A minibinder against the S23 ribosomal protein

The surface this binder covers on the S23 ribosomal protein from Cyanobacteriota is mostly helical, with aliphatic and aromatic side chains set among charged ones, and it takes in a loop and the N terminus. Every structure and binding outcome here comes from computation, and none has been measured.

The target sequence: MSYREQFIWKNRIALAIQCYQLTEHFPKSELYGLTSQIRSSCVSVPSNIAEGYGRKTKTEYIQFLHIALGSLRELDTQLIIAKEVKLANQELFIPVMGEVDRLQGILVSTLQKMKT

The starting binder, 94 residues long: MSSEEFRRLKEEVLRDAIDHFREKKRRSPDPRSQASIDLIIMLLEALQEGDIDKGKKSVERYAEEHDIDPDYADELLELFRGVQRYFEELERRS

Folding the sequences together gives this model.
């Protein structure tokens, strides 16, 4: 596993903890399900990277990274929606969404490097 | 975040991750994929106990019994040791 991949994996576990902390502030209103959706997205992202090691070809590993990026973009969308409908104090979204943006950038950069 | 809050959130994340992998294993048609998922579950369980090294022999034995590449098993062990150190660092700062 490369240093960049290890960094991504470690930071995603931290992101999951932050998302669970954030979603504890969400009400159990008719928007029921967005807490569950955010938590599911957080947990599924690291799993695709961990599975990529064994017998996967470079092509299969790139596919896992794309799935991970898609999950991270889904999480970003869910956080934007939660923020716009004010499910928690607006200040609480800033660090979590900032981390999502940073990890997206790292994944995109990693995928671009693997094309060359 | 307090140390107690961090430990509680860590437990919830790890429990949900284990449940996720258990479901993924049930849907997997391939015994080799199932065995690889089992290694991840074993390491997540070791993270819950806070001691990756306690589970090392079990992981190595399981990998050998299921013809999983020992280099892959070693890489997973190192990855999860890194996660454990990161959790310990975060808890120290909370």
């Amino acid at each position: 596993m490369s240093y960049r991949e290890q960094f991504i994996w470690k930071n995603r576990i931290a992101l999951a903890i932050q998302c669970y902390q954030l979603t504890e502030h969400f009400p159990k209103s008719e928007l029921y399900g967005l807490t569950s959706q955010i938590r599911s997205s957080c947990v599924s992202v690291p799993s695709n990277i961990a599975e990529g090691y064994g017998r996967k070809t470079k092509t299969e590993y790139i596919q896992f990274l794309h799935i991970a990026l898609g999950s991270l973009r889904e999480l970003d969308t869910q956080l934007i929606i939660a923020k716009e409908v004010k499910l928690a104090n607006q200040e609480l979204f800033i660090p979590v969404m900032g981390e999502v943006d940073r990890l997206q950038g790292i994944l995109v950069s990693t995928l671009q490097k693997m094309k060359t | 975040m307090s140390s107690e809050e961090f430990r509680r959130l860590k437990e919830e994340v790890l429990r949900d991750a284990i449940d996720h992998f258990r479901e993924k294993k049930r849907r997997s048609p391939d015994p080799r994929s199932q065995a690889s998922i089992d290694l991840i579950i074993m390491l997540l369980e070791a993270l819950q106990e806070g001691d990756i090294d306690k589970g090392k022999k079990s992981v190595e034995r399981y990998a050998e019994e299921h013809d999983i590449d020992p280099d892959y098993a070693d890489e997973l062990l190192e990855l999860f040791r890194g996660v454990q150190r990161y959790f310990e660092e975060l808890e120290r700062r909370s």

At the start, the binder's helix 1 lays L9 and V13 against target I17 and Y20, while binder R8 and K24 form salt bridges with target E24 and E51. Helix 2 reaches target A50 and R55, and helix 4 covers target W9, I13 and Y53. This design is the first running best.

Carrying R15Q, R32N, L76Q and V83L, the binder is predicted to be severely impaired relative to the running best. Binder V83 had rested on target W9 and I13, and binder R32 on target R55. Binder L76 only grazed target A50, and binder R15 had no steady partner. The variant cannot be placed reliably, and no single replacement can be blamed, so all four are dropped.

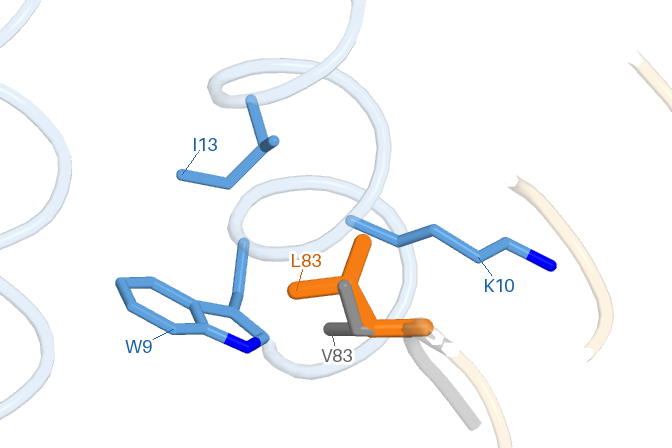
Binder V83L with target W9, K10 and I13, showing the old side chain in gray, the new one in orange and target residues in blue. Each close-up shows one of several predicted models, with close polar atoms joined by dashes; only those that persist from model to model count as bonds in the text.

Predicted affinity for the design with R8F and R32L falls far below the running best. Leucine removes a positive charge that sat beside target R55, which might seem helpful, but phenylalanine cannot keep the salt bridge from binder R8 to target E24. That loss is a plausible cause, though there is no dependable pose to check it against. Neither replacement is kept.

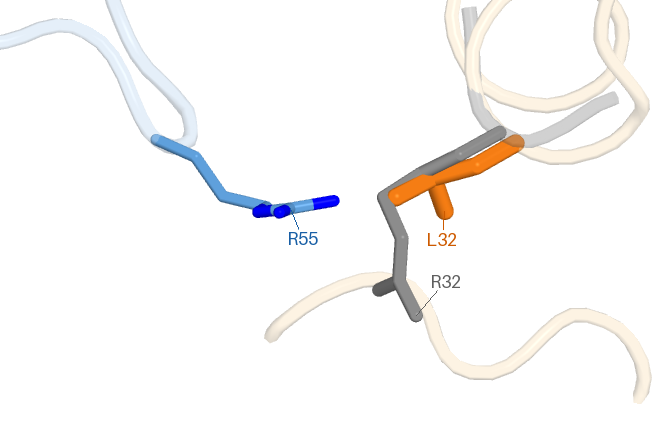
Binder R32L beside target R55, with the variant laid onto the earlier design's pose.

Relative to the running best, a design with F6H and Y86F is expected to bind worse. Histidine puts a more polar ring where binder F6 met target I17, and phenylalanine takes the hydroxyl from binder Y86, which lay on target K10 and A14. Either could matter, as the new contacts are uncertain, and the pair is set aside.

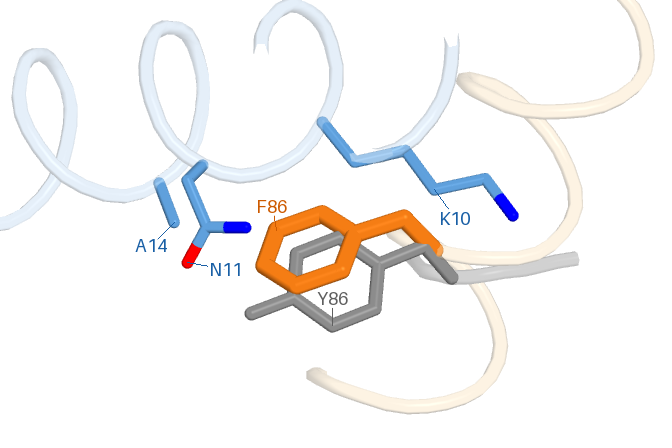
Binder Y86F with target K10, N11 and A14.

Modeling suggests that, upon M1V, the binder loses affinity for the target. Its first residue, in a loop, had leaned on target Q21. A short, branched valine may lack methionine's reach, although the variant's placement is too doubtful to confirm that. Methionine stays.

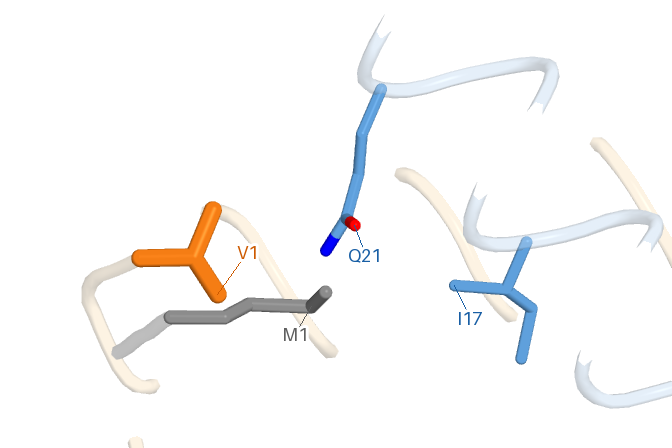
Binder M1V with target I17 and Q21.

With Y86W and F87Y, the binder is computed to bind less well than the running best. These helix 4 rings had covered target K10, I13, A14 and I17. Both grow, and position 87 brings a hydroxyl to a spot facing isoleucines. Crowding or a buried polar group could be the cost, but no clear pose emerges, and both replacements are discarded.

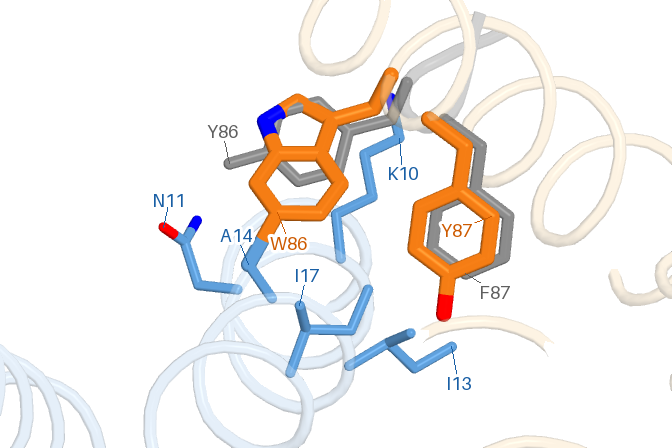
Binder Y86W and F87Y with target K10, N11, I13, A14 and I17.

For the design combining L9H, Y72S, E75R and F87T, predicted affinity drops steeply. Binder L9 and F87 had both touched target I17, binder Y72 lay on target Y53, and binder E75 just brushed target M1 and Y53. Making so much of the contact surface smaller or more polar probably costs packing, though the unsettled model cannot apportion the loss. The running best is unchanged.

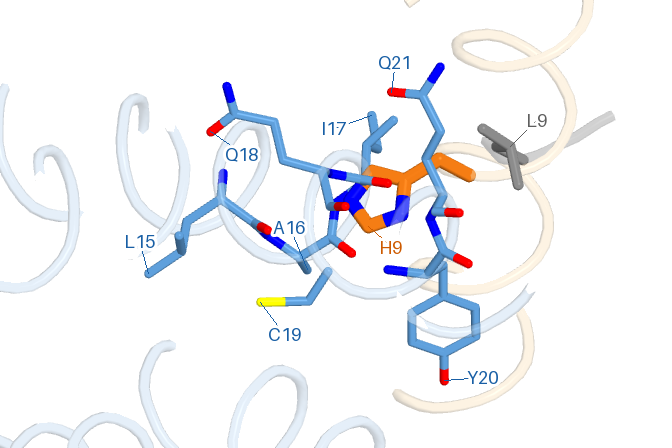
Binder L9H with target L15 through Q21, with the variant laid onto the earlier design's pose.

Against the running best, E12R is predicted to bind far worse. Binder E12 lay on target Y20 and close to the like charge of target E24, so reversing its charge looks attractive on paper. Yet the variant has no trustworthy placement, and the old contacts do not explain so large a loss. Glutamate is retained.

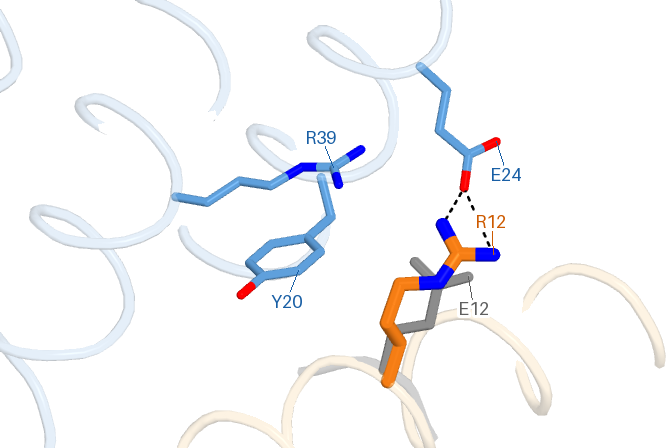
Binder E12R with target Y20, E24 and R39.

Upon L9M and Y86R, the modeled binder loses affinity. Binder L9 had fitted against target I17, Y20 and Q21, and methionine is a more flexible substitute. Arginine puts a positive charge where binder Y86 met target K10. Repulsion there is only a guess without a credible pose, and neither replacement goes forward.

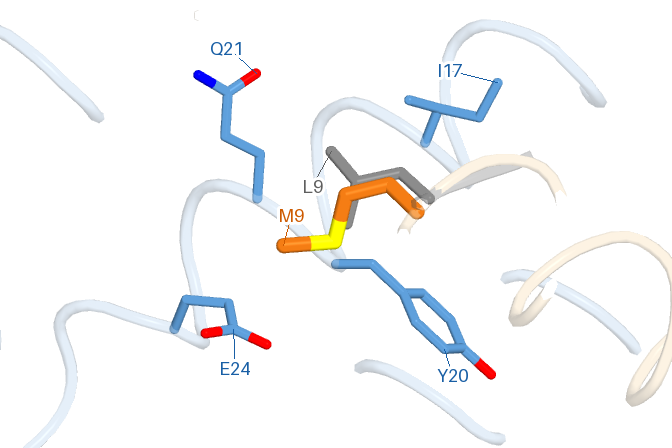
Binder L9M with target I17, Y20, Q21 and E24.

Carrying Y72A, the binder is about level with the running best in predicted binding. Alanine still contacts target Y53, as the tyrosine did, which suggests that the binder's ring adds little in this pose. With nothing gained, the starting design remains the running best.

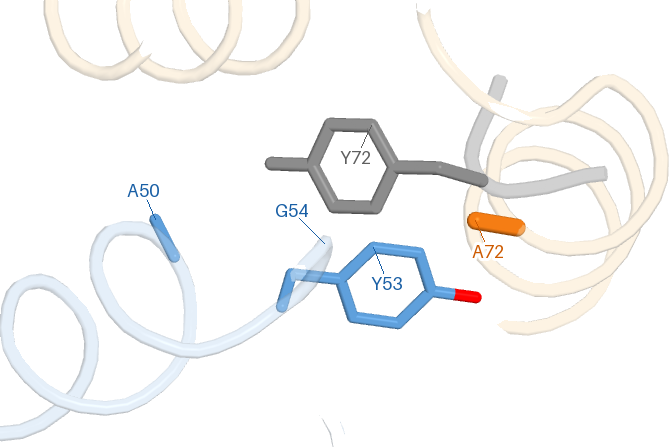
Binder Y72A with target A50, Y53 and G54.

Predicted affinity for the design with L9I and A17M rises sharply. Binder I9 keeps target I17 and Q21 and trades target Y20 for E24. Binder A17 had no stable contact, whereas methionine reaches target I13 and V43. Elsewhere, binder K24 and I37 pick up target A50, binder I40 meets target I49, and binder F21 leaves target S47. Filling unused hydrophobic space from position 17 is an appealing explanation, but neither replacement is tested alone. Both enter the new running best.

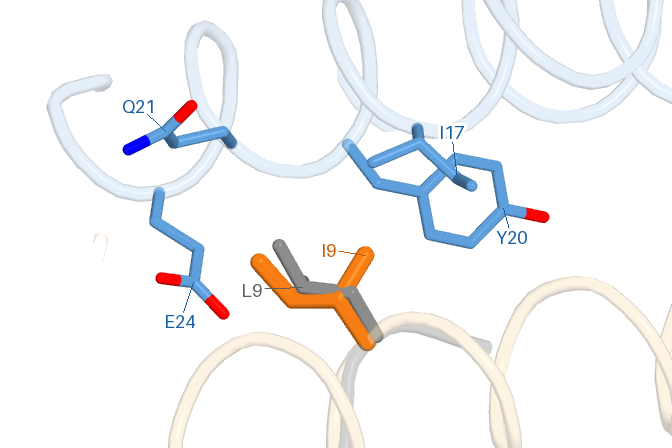
Binder L9I with target I17, Y20, Q21 and E24.

Relative to this running best, L76Q is expected to bind worse. Binder L76 now rests on target I49, while glutamine finds no lasting partner. Binder D16 also loses target V43, and binder K24 loses target A50. In this setting the amide seems to give up hydrophobic contact without earning a hydrogen bond to the target, so the design is passed over.

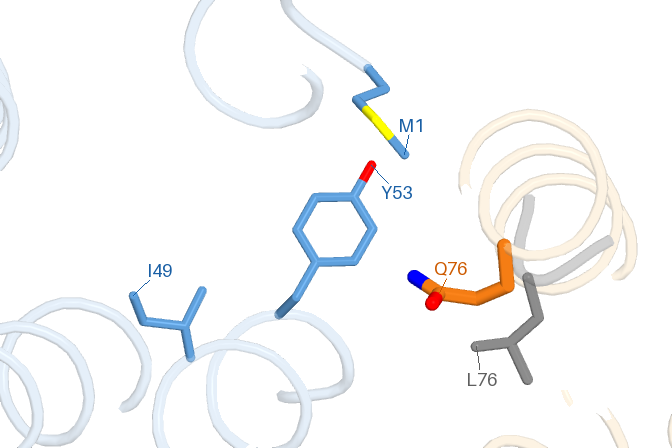
Binder L76Q with target M1, I49 and Y53.

Modeling suggests that, upon S33E, the binder gains affinity. The serine, in helix 2, only skimmed target A50, E51 and G52, whereas glutamate lies against target I49 and Y53. It forms no salt bridge with the target, so length may matter more than charge. Binder D69 gains a backbone-to-backbone hydrogen bond with target G52, binder Y72 meets target E51, and binder I37 moves from target A50 to I49. Binder K24 and L76 lose packing, but S33E joins the running best.

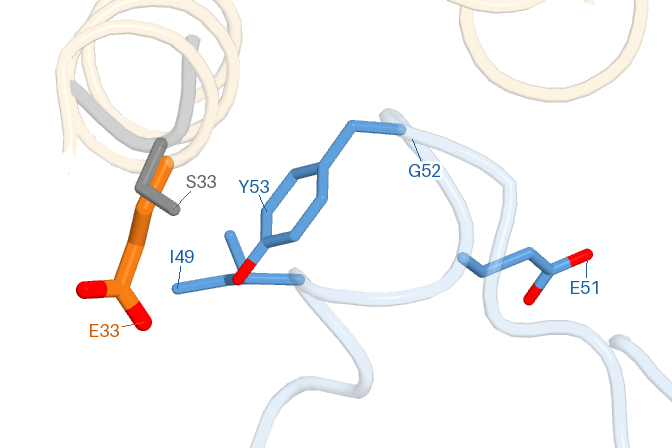
Binder S33E with target I49, E51, G52 and Y53.

Carrying V13I, K24R, L76Q and F80W, the binder improves on the running best in predicted binding. Binder I13 holds target A16, I17 and Y20, as valine did. Binder R24 makes a salt bridge with target E51, where lysine had only glanced off target I49. Binder Q76 hydrogen-bonds to the backbone of target A50 and Y53, where leucine had no steady contact, and the ring at binder position 80 moves from target W9 to A50.

The whole pose shifts as well. Binder E12 gains a salt bridge to target R39, binder I9 picks up target Y20, and binder M17 exchanges target I13 for P46, while binder D16 and H20 shed some packing. Glutamine at 76, unfavorable alone, may depend on this altered setting to find partners. The credit cannot be divided, and all four replacements are carried forward.

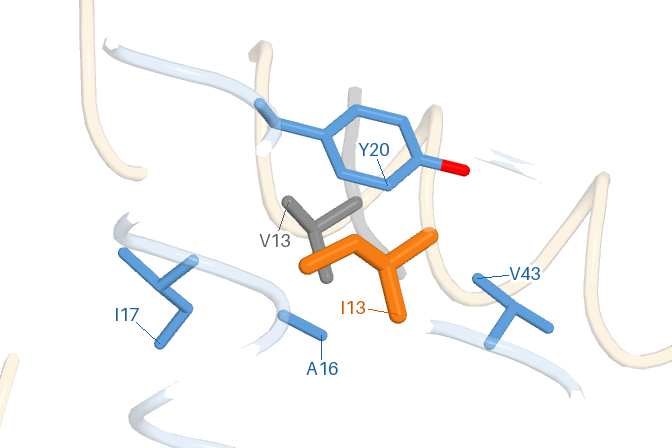
Binder V13I with target A16, I17, Y20 and V43.

Predicted affinity for the W80Y variant goes down. The binder's tryptophan sat against target A50, which tyrosine hardly reaches, and binder M17 loses target P46. The larger ring appears to fill this space better, so tryptophan stays.

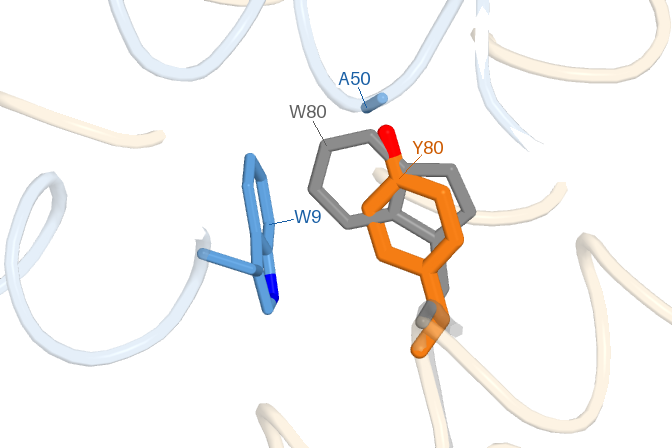
Binder W80Y with target W9 and A50.

Relative to the running best, G82S is expected to bind about the same. The glycine in helix 4 made no consistent contact, and serine merely brushes target Q6 and W9. The position seems peripheral, and the replacement is not adopted.

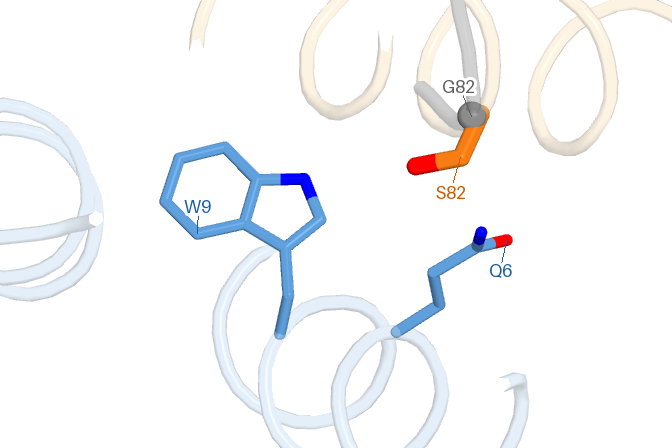
Binder G82S with target Q6 and W9.

Upon Q76E, the modeled binder loses affinity. Hydrogen bonding to the backbone of target A50 and Y53 gives way to bonding with that of target G54. Glutamine's amide can donate hydrogen bonds, whereas a carboxylate only accepts them, which may explain the rearrangement. Binder E33 gains a salt bridge with target R55, but binder R24 comes near that same positive charge. Binder Y72 also loses its bond to the backbone of target E51 and its packing with target Y53 and R55. Glutamine is kept.

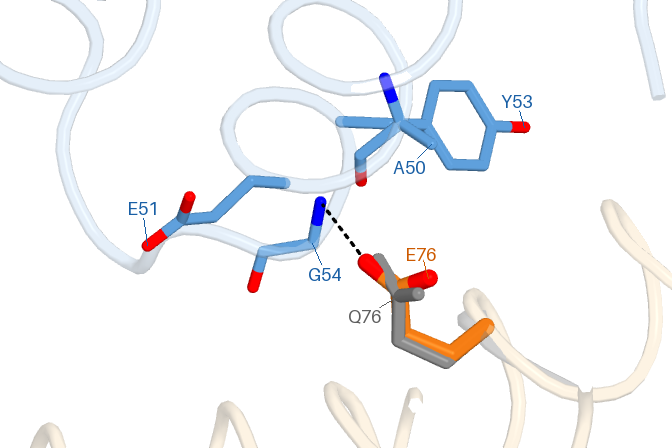
Binder Q76E with target A50, E51, Y53 and G54.

The best design overall therefore carries L9I, V13I, A17M, K24R, S33E, L76Q and F80W. It is predicted to bind far better than the start, and its interface is modeled with confidence.

Its sequence: MSSEEFRRIKEEILRDMIDHFRERKRRSPDPREQASIDLIIMLLEALQEGDIDKGKKSVERYAEEHDIDPDYADEQLELWRGVQRYFEELERRS

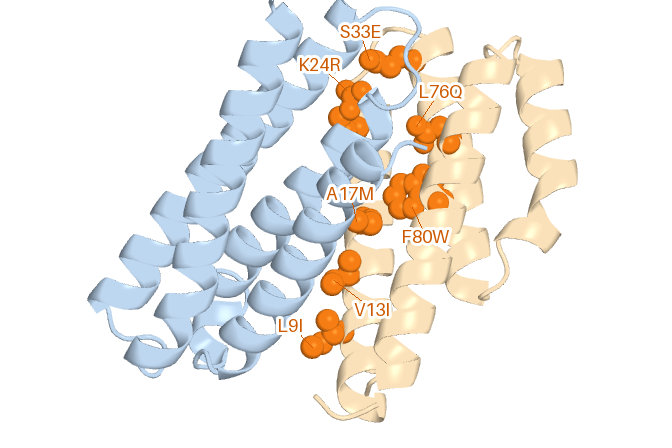
The whole final complex, with the target in pale blue, the binder in pale orange and side chains that differ from the start as orange spheres.

The predictions favor a hydrophobic face on helix 1, with isoleucines at binder positions 9 and 13 over target I17 and Y20, and methionine at 17 reaching target V43 and P46. Complementary charges accompany it, as binder R8, E12 and R24 pair with target E24, R39 and E51 respectively. In helix 2, glutamate is preferred to serine at 33, although it ends up near the like charge of target E51.

On helix 4, the models favor a large ring at 80 against target A50 and, in the final pose, a neutral amide at 76 for the target's backbone. These preferences rest on single replacements, whereas those at 9, 13, 17 and 24 come only from combinations. Binder Y72, seemingly dispensable at first, ends up lying along the target's Y53 loop, and binder L79, V83, Y86 and F87 cover the patch around target W9 and I13. The predictions argue against reversing the charge at binder position 12, putting valine at 1 or, in the final pose, using glutamate at 76 or tyrosine at 80. More tentatively, they discourage giving up binder R8 or making the side chains over target I13 and I17 more polar.